Interviewer: The target is a PilZ domain-containing protein from Desulfobacterales: MKNNDNKIGREEVYNKILAIILALSEAQMRNLLKSLEKWQQSKFDEKRKYHRKQTFIWTECSANTRFFTDFIQNLSVSGLFIETQLPFFVGEELSMTFSLPGADDPIKITGKIVRIDSNGIGVQFDEHLTDI

The starting minibinder is: MSVEEEQEELKEELRELIEEVEEDGELDVERADDIHDRLLDILESGNPLSEEVQRLYAKAQTKLGEEAEERGEYDLVDEIRDNSREYMRALAQ

In silico complex, binder last:
């Protein structure tokens, strides 16, 4: 439910829902509860499906004495993209540590920032992942 | 307590949090949230974080996120990422 939707406040929406519920019979109330529970379950299942479709790999990063973590996007043997709010410049060096699914050991690799977008940075590795 | 003393406490708490998730798979969300808030308070007061605190926090967030993903606790994964984005914005100030 969106807050402040069309000047109908959350309290007004709540009161309208409550009035409907109070007018229901016990049998109608039980049926409504079942429907609401089913709806909640389908939203939870949709969120799980989203996460399984988008494999997220966390990377620990360091650059210019700053350390952070966020998700890797578009990982390849030669580079990756990291969503970050930190200010960077093209040409800056970055150290990264991340674990691939199913791998026992983390990968530690350095790279150079080659692209800066509004959502993050594109990094080209100093060497290919297959060579380390 | 000084900012320097607060950061030394945060280092020890972060090491404990990391150890617990690595050894026991413990997702101590309440402690992680407390640490996050304290880090933000330091940054928002205009004080820099030491490199070791930054490194430990990044590691803790990574380990907690990986464990949450393994458990399928995706609301928690999203919260950890939101905290990381908030933290990074504060670092950028």
């Amino acid at each position: 439910m969106k807050n402040n939707d069309n000047k109908i406040g959350r309290e007004e929406v709540y009161n309208k829902i409550l009035a409907i519920i109070l007018a229901l019979s016990e049998a109608q109330m039980r049926n409504l509860l079942k429907s609401l529970e089913k709806w909640q379950q389908s939203k939870f299942d949709e969120k799980r499906k989203y996460h399984r479709k988008q494999t997220f790999i966390w990377t620990e990063c360091s650059a210019n004495t700053r350390f952070f973590t966020d998700f890797i996007q578009n990982l390849s043997v030669s580079g990756l993209f990291i969503e970050t709010q930190l200010p960077f410049f093209v040409g800056e060096e970055l150290s990264m540590t991340f674990s691939l699914p199913g791998a026992d050991d983390p990968i530690k690799i350095t790279g150079k920032i080659v692209r800066i977008d509004s959502n993050g940075i594109g990094v080209q590795f100093d060497e290919h992942l297959t060579d380390i | 307590m000084s900012v320097e003393e607060e950061q030394e406490e945060l280092k020890e708490e972060l090491r404990e949090l990391i150890e617990e998730v690595e050894e026991d798979g413990e997702l101590d969300v309440e402690r992680a949230d407390d640490i996050h808030d304290r880090l933000l308070d330091i940054l928002e007061s205009g004080n820099p974080l030491s490199e070791e605190v930054q490194r430990l926090y990044a590691k803790a967030q990574t380990k907690l996120g990986e464990e949450a993903e393994e458990r399928g606790e995706y609301d928690l994964v999203d919260e950890i990422r939101d905290n990381s984005r908030e933290y990074m914005r504060a670092l950028a100030q």

Designer: All structures and changes in binding discussed here come from computer prediction, not laboratory measurement.

Interviewer: The first trial puts arginine in place of both Glu69 and Tyr74 in the binder. What happens?

Designer: Glu69, on helix 3, only grazes target Phe56 and Trp58, while Tyr74, on helix 4, rests against target Arg48 and His51. The pair is predicted to weaken binding, so we keep the starting design. No reliable pose emerges. Added positive charge may suit this basic stretch of the target poorly.

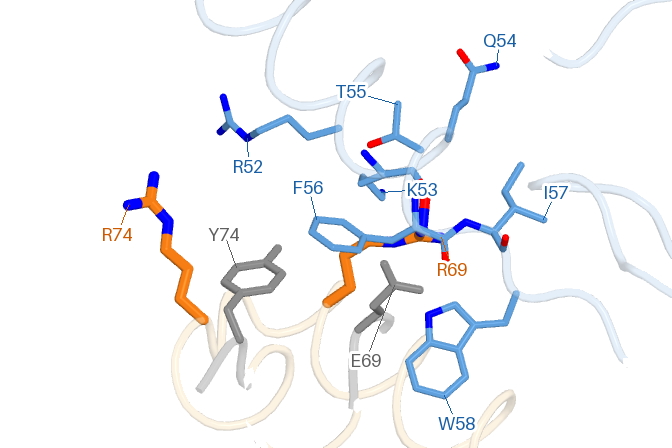
Arginine at binder positions 69 and 74 near target Lys53, Phe56 and Trp58, with old side chains gray, new ones orange and target residues blue. Each close-up shows one of several predicted models, with close polar atoms joined by dashes; some don't hold up in repeat predictions, and the text doesn't count them.

Interviewer: What about isoleucine in place of Val77, with histidine in place of Tyr87?

Designer: Both are marginal contacts, Val77 with target His51, Trp58 and Phe71, and Tyr87 with target Phe67. Predicted binding is about the same, and neither is kept. Ile77 packs against Trp58 and Phe71, but binder Leu91 loses target Leu86, so gains and losses may cancel.

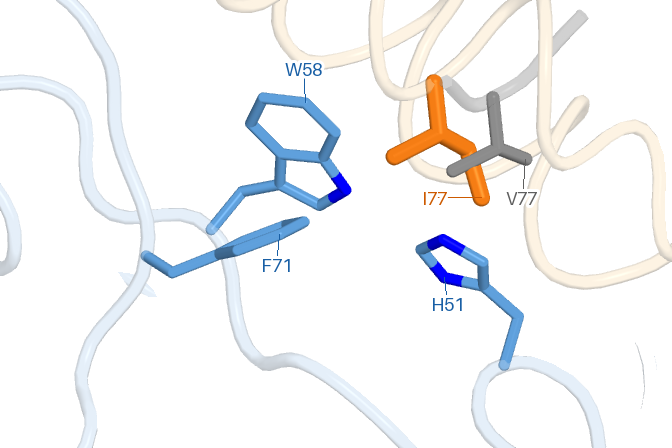
Isoleucine in place of Val77, with target His51, Trp58 and Phe71.

Interviewer: And phenylalanine in place of Gln54, with proline in place of Glu66?

Designer: Gln54 lies against target Phe67 and hydrogen-bonds to its backbone, and Glu66 leans on target Trp58. The modelled interface deteriorates, and we drop both. The pose is uncertain, but phenylalanine cannot make that hydrogen bond, and proline probably disrupts helix 3.

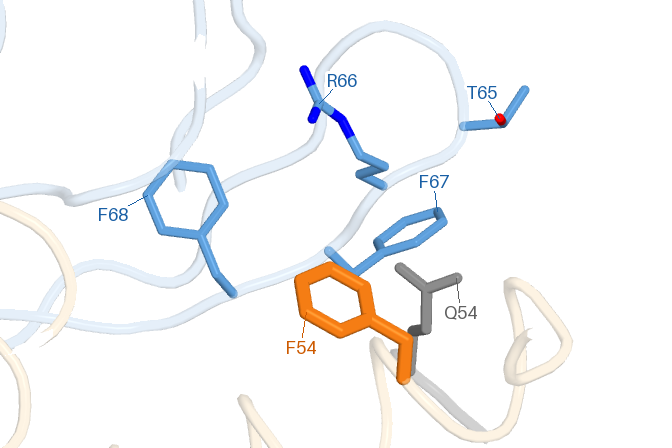
Phenylalanine in place of Gln54, overlaid on the earlier pose near target Arg66 and Phe67.

Interviewer: How does lysine in place of Glu51 fare, with glutamate in place of Tyr87?

Designer: Glu51 sits against target Thr65 and Phe67, and Tyr87 skims that same ring. This variant is predicted to bind more weakly and is set aside. With no trustworthy pose, I cannot tell which change is responsible.

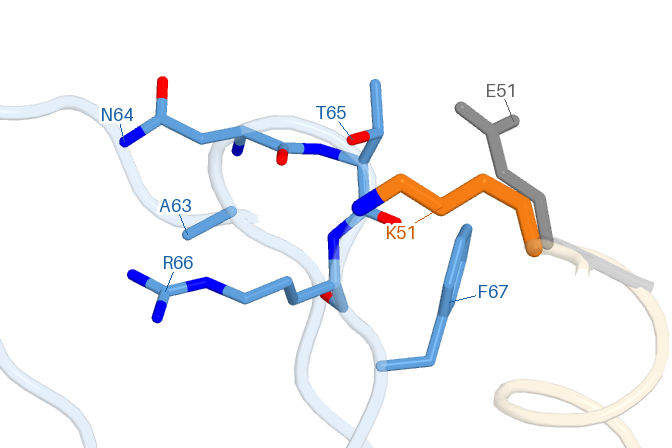
Lysine in place of Glu51, overlaid on the earlier pose near target Thr65 and Phe67.

Interviewer: What does serine in place of Ala58 do alone?

Designer: The binder's Ala58 nestles against target Phe67 and Phe68. Serine is predicted to weaken binding, so alanine stays. The model finds no dependable pose. A hydroxyl is probably costly to bury against aromatic rings.

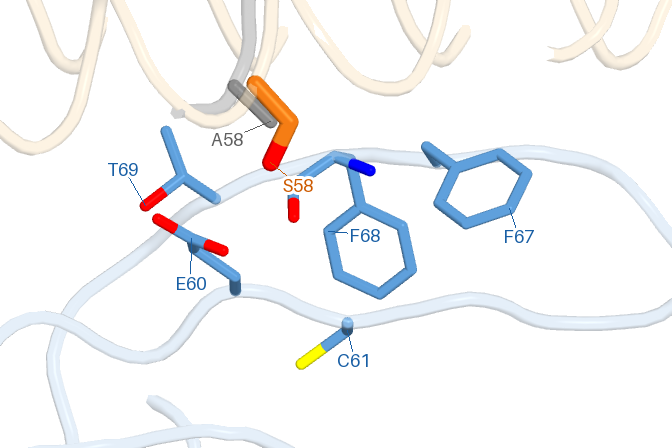
Serine in place of Ala58, with target Phe67, Phe68 and Thr69.

Interviewer: And phenylalanine in place of Thr62?

Designer: Thr62 touches target Trp58 and Glu60 and hydrogen-bonds to target Thr69. The modelled interface deteriorates, and the starting design remains our working design. The placement is unreliable, though losing that hydrogen bond may matter in this setting.

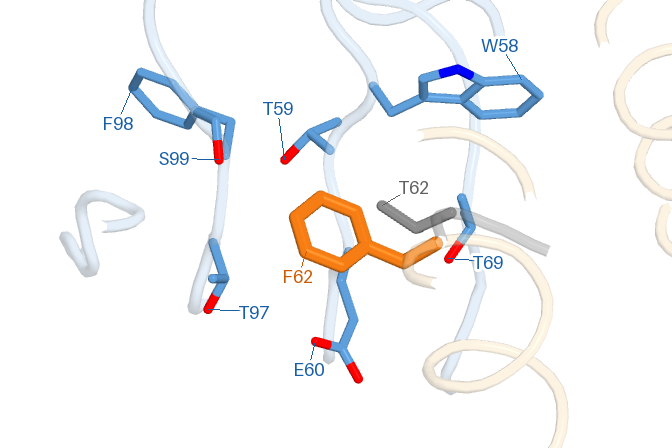
Phenylalanine in place of Thr62, with target Trp58, Glu60 and Thr69.

Interviewer: What about glutamate in place of Met88?

Designer: Met88, on helix 4, contacts target Phe68, Asp70, Thr84 and Leu86. Glutamate is predicted to strengthen binding greatly, and it enters the working design. It still packs against Phe68 and Leu86, and adds hydrogen bonds to target Thr84 and the backbone of target Gln85. Anchoring that loop plausibly helps, despite the like charge of Asp70 nearby and the loss of salt bridges to target Lys47.

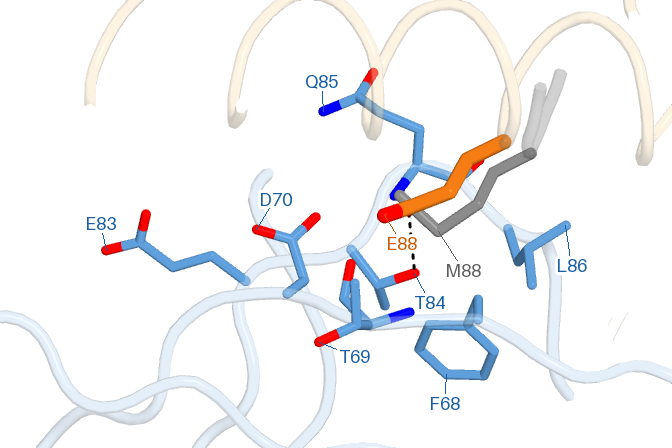
Glutamate in place of Met88, with target Phe68, Asp70, Thr84, Gln85 and Leu86.

Interviewer: Suppose the binder has tyrosine in place of Arg85 and arginine in place of Glu88.

Designer: Arg85 forms salt bridges with target Asp70 and Glu83, beside Glu88's hold on the loop. The variant is predicted to bind far more weakly and is discarded. Arg88 pairs with Asp70 and keeps the Thr84 bond, but loses the one to the Gln85 backbone. Tyr85 reaches target Phe71, Thr84 and the Glu83 backbone, without salt bridges. Either loss could be responsible.

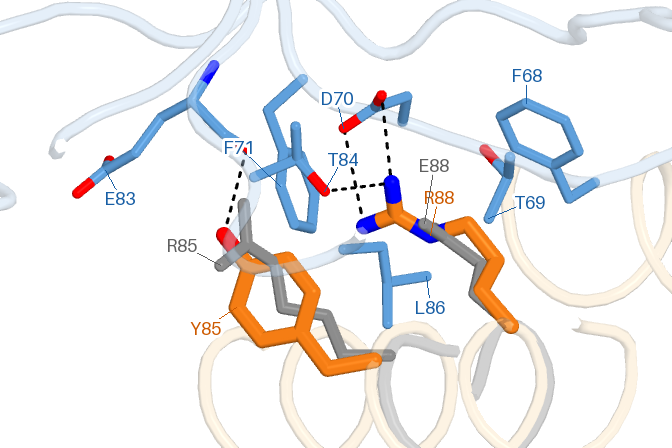
Arginine in place of Glu88 and tyrosine in place of Arg85, with the old binder overlaid on the new pose near target Asp70, Glu83 and Thr84.

Interviewer: And alanine in place of Arg85, with glutamine in place of Glu88?

Designer: The same salt bridges and loop contacts are at stake. The pair is predicted to weaken binding, so we keep neither. Gln88 retains the loop hydrogen bonds and adds one to target Asp70, while Ala85 hardly reaches the target. That suggests Arg85's salt bridges matter, or that position 88 needs the charge itself.

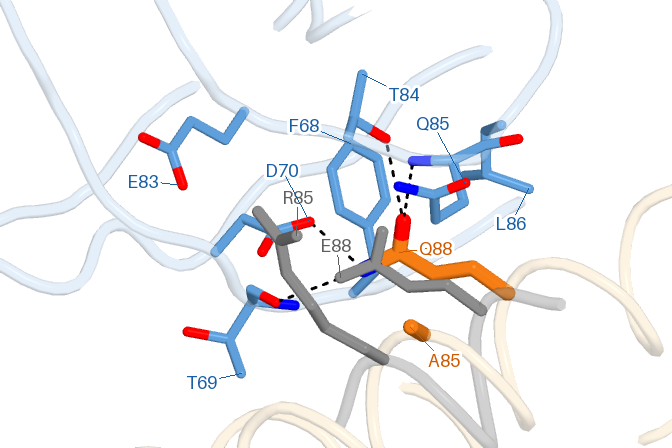
Glutamine in place of Glu88 and alanine in place of Arg85, with target Asp70, Glu83, Thr84 and Gln85.

Interviewer: What about lysine in place of both Arg81 and Arg89?

Designer: Arg81 lies against target Trp58 and Phe71 and forms salt bridges with target Asp70 and Glu83. Arg89 touches target Gln85. The modelled interface deteriorates, and both arginines stay. Lys89 keeps its contact, but Lys81 retains only Phe71. Arginine's broad, flat tip probably spans the rings and acids better.

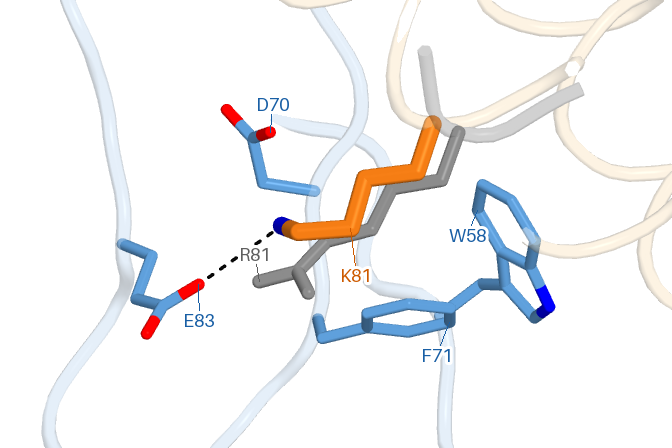
Lysine in place of Arg81, with target Trp58, Asp70, Phe71 and Glu83.

Interviewer: Now take phenylalanine in place of Thr62, with glutamine in place of Glu69.

Designer: Thr62 contacts target Trp58, Glu60 and Thr69. In the working design, Glu69 touches target Thr55 and Phe56 and bonds to the latter's backbone. The pair is predicted to bind more tightly, and both carry forward. Phe62 spreads over target Trp58, Thr59, Glu60, Thr69 and Phe98, while Gln69 hydrogen-bonds to Trp58 and the backbones of target Lys53 and Phe56. Phenylalanine alone fared worse in the starting design, so it may depend on Gln69, Glu88 or both.

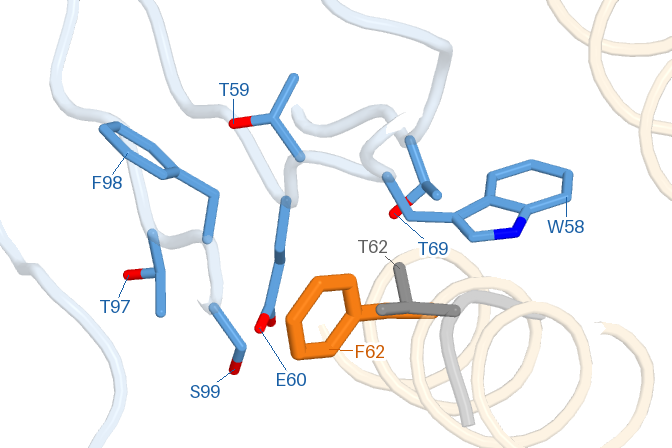
Phenylalanine in place of Thr62, with target Trp58, Thr59, Glu60, Thr69 and Phe98.

Interviewer: What follows from arginine in place of Lys59 and isoleucine in place of Ser84?

Designer: Lys59 rests against target Glu60, and Ser84 just brushes target Thr69. The modelled interface improves, and both join the working design. Arg59 forms a salt bridge with Glu60, and Ile84 packs against Thr69 and target Phe71, apparently filling space that serine leaves open. Either could supply the gain.

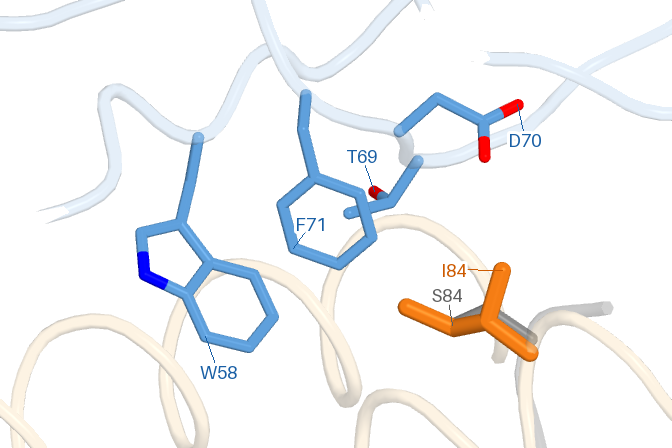
Isoleucine in place of Ser84, with target Thr69 and Phe71.

Interviewer: And leucine in place of Gln69, with lysine in place of Arg89?

Designer: Gln69 touches target Thr55 and hydrogen-bonds to target Trp58 and the Phe56 backbone. Arg89 only skims target Gln85. These changes are predicted to weaken binding and are dropped. Leu69 packs against both rings but cannot form those hydrogen bonds, which seems the likelier cause, although Lys89 also loses steady contact.

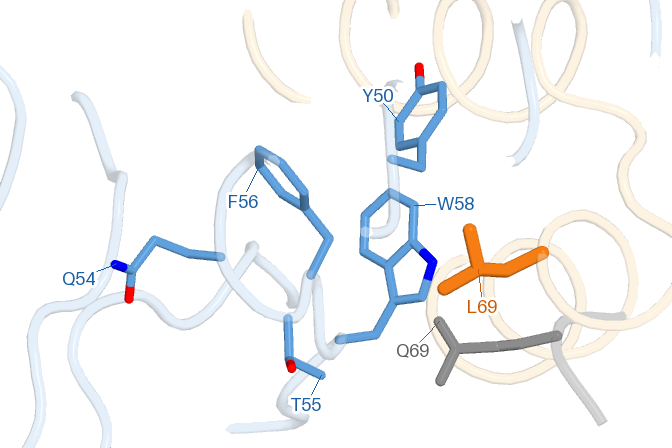
Leucine in place of Gln69, with target Thr55, Phe56 and Trp58.

Interviewer: What about serine in place of Glu66 and tyrosine in place of Ile80?

Designer: Both old side chains lean on target Trp58. Predicted binding is essentially unchanged, and the working design stands. The replacements scarcely reach the ring, but binder Ile84 now meets it and may compensate.

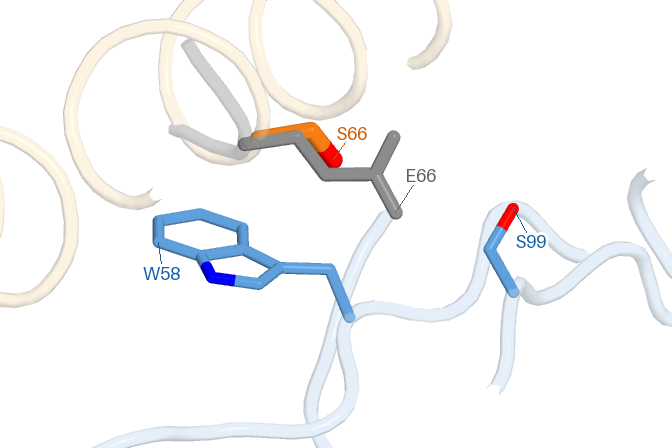
Serine in place of Glu66, with target Trp58 and Ser99.

Interviewer: And lysine in place of Ile80, with leucine in place of Ile84?

Designer: Ile80 contacts target Trp58, and Ile84 target Thr69 and Phe71. This variant is predicted to bind more weakly, so both isoleucines stay. Lys80 largely leaves Trp58, and Leu84 keeps only Phe71. Since the Tyr80 variant tolerates a similar loss at Trp58, I suspect leucine's shape or lysine's charge.

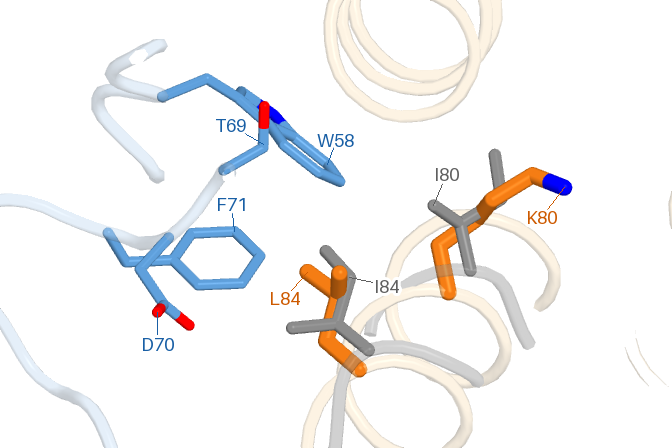
Leucine in place of Ile84 and lysine in place of Ile80, with target Trp58, Thr69 and Phe71.

Interviewer: What does aspartate in place of Glu51 do?

Designer: Glu51 now rests on target Thr65. The modelled interface is about as good as before, and glutamate stays. The shorter aspartate only grazes target Thr65 and Phe67, suggesting that this packing contributes little.

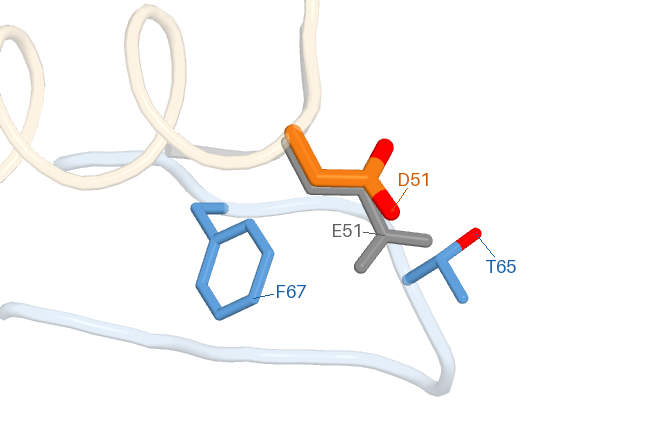
Aspartate in place of Glu51, with target Thr65 and Phe67.

Interviewer: Which design is best overall?

Designer: The one carrying Arg59, Phe62, Gln69, Ile84 and Glu88. It has a confident modelled interface and is predicted to bind far more tightly than the start. Its sequence is: MSVEEEQEELKEELRELIEEVEEDGELDVERADDIHDRLLDILESGNPLSEEVQRLYARAQFKLGEEAQERGEYDLVDEIRDNIREYERALAQ

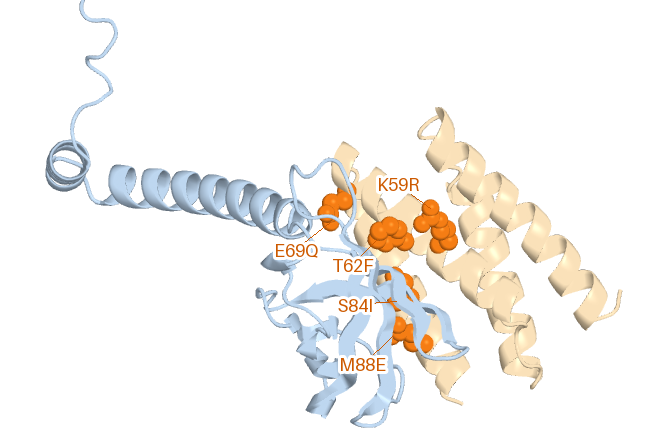
The final complex, with the target pale blue, the binder pale orange and side chains that differ from the start as orange spheres.

Interviewer: So what does this target want from a binder?

Designer: The predictions favor covering its exposed aromatic strands with helices 3 and 4, with polar anchors around them. The clearest preference is glutamate at binder position 88, against the target's Thr84 to Leu86 loop. Small, nonpolar Ala58 suits target Phe67 and Phe68.

The other preferences come from paired changes and are less certain. They are an aromatic ring at 62 over target Trp58, given the right accompanying residues, and glutamine at 69 for hydrogen bonds to Trp58 and the Phe56 backbone. Isoleucine at 84 suits target Thr69 and Phe71. Arginine is favored at 59, facing target Glu60, and at 81 and 85, near the target's acidic Asp70 and Glu83.

The predictions argue against a hydroxyl at 58, proline within helix 3, and trading the polar anchors for purely hydrophobic groups. They also warn against judging by charge alone: the variant pairing Arg88 with target Asp70 is predicted to bind far more weakly than the one with glutamate there.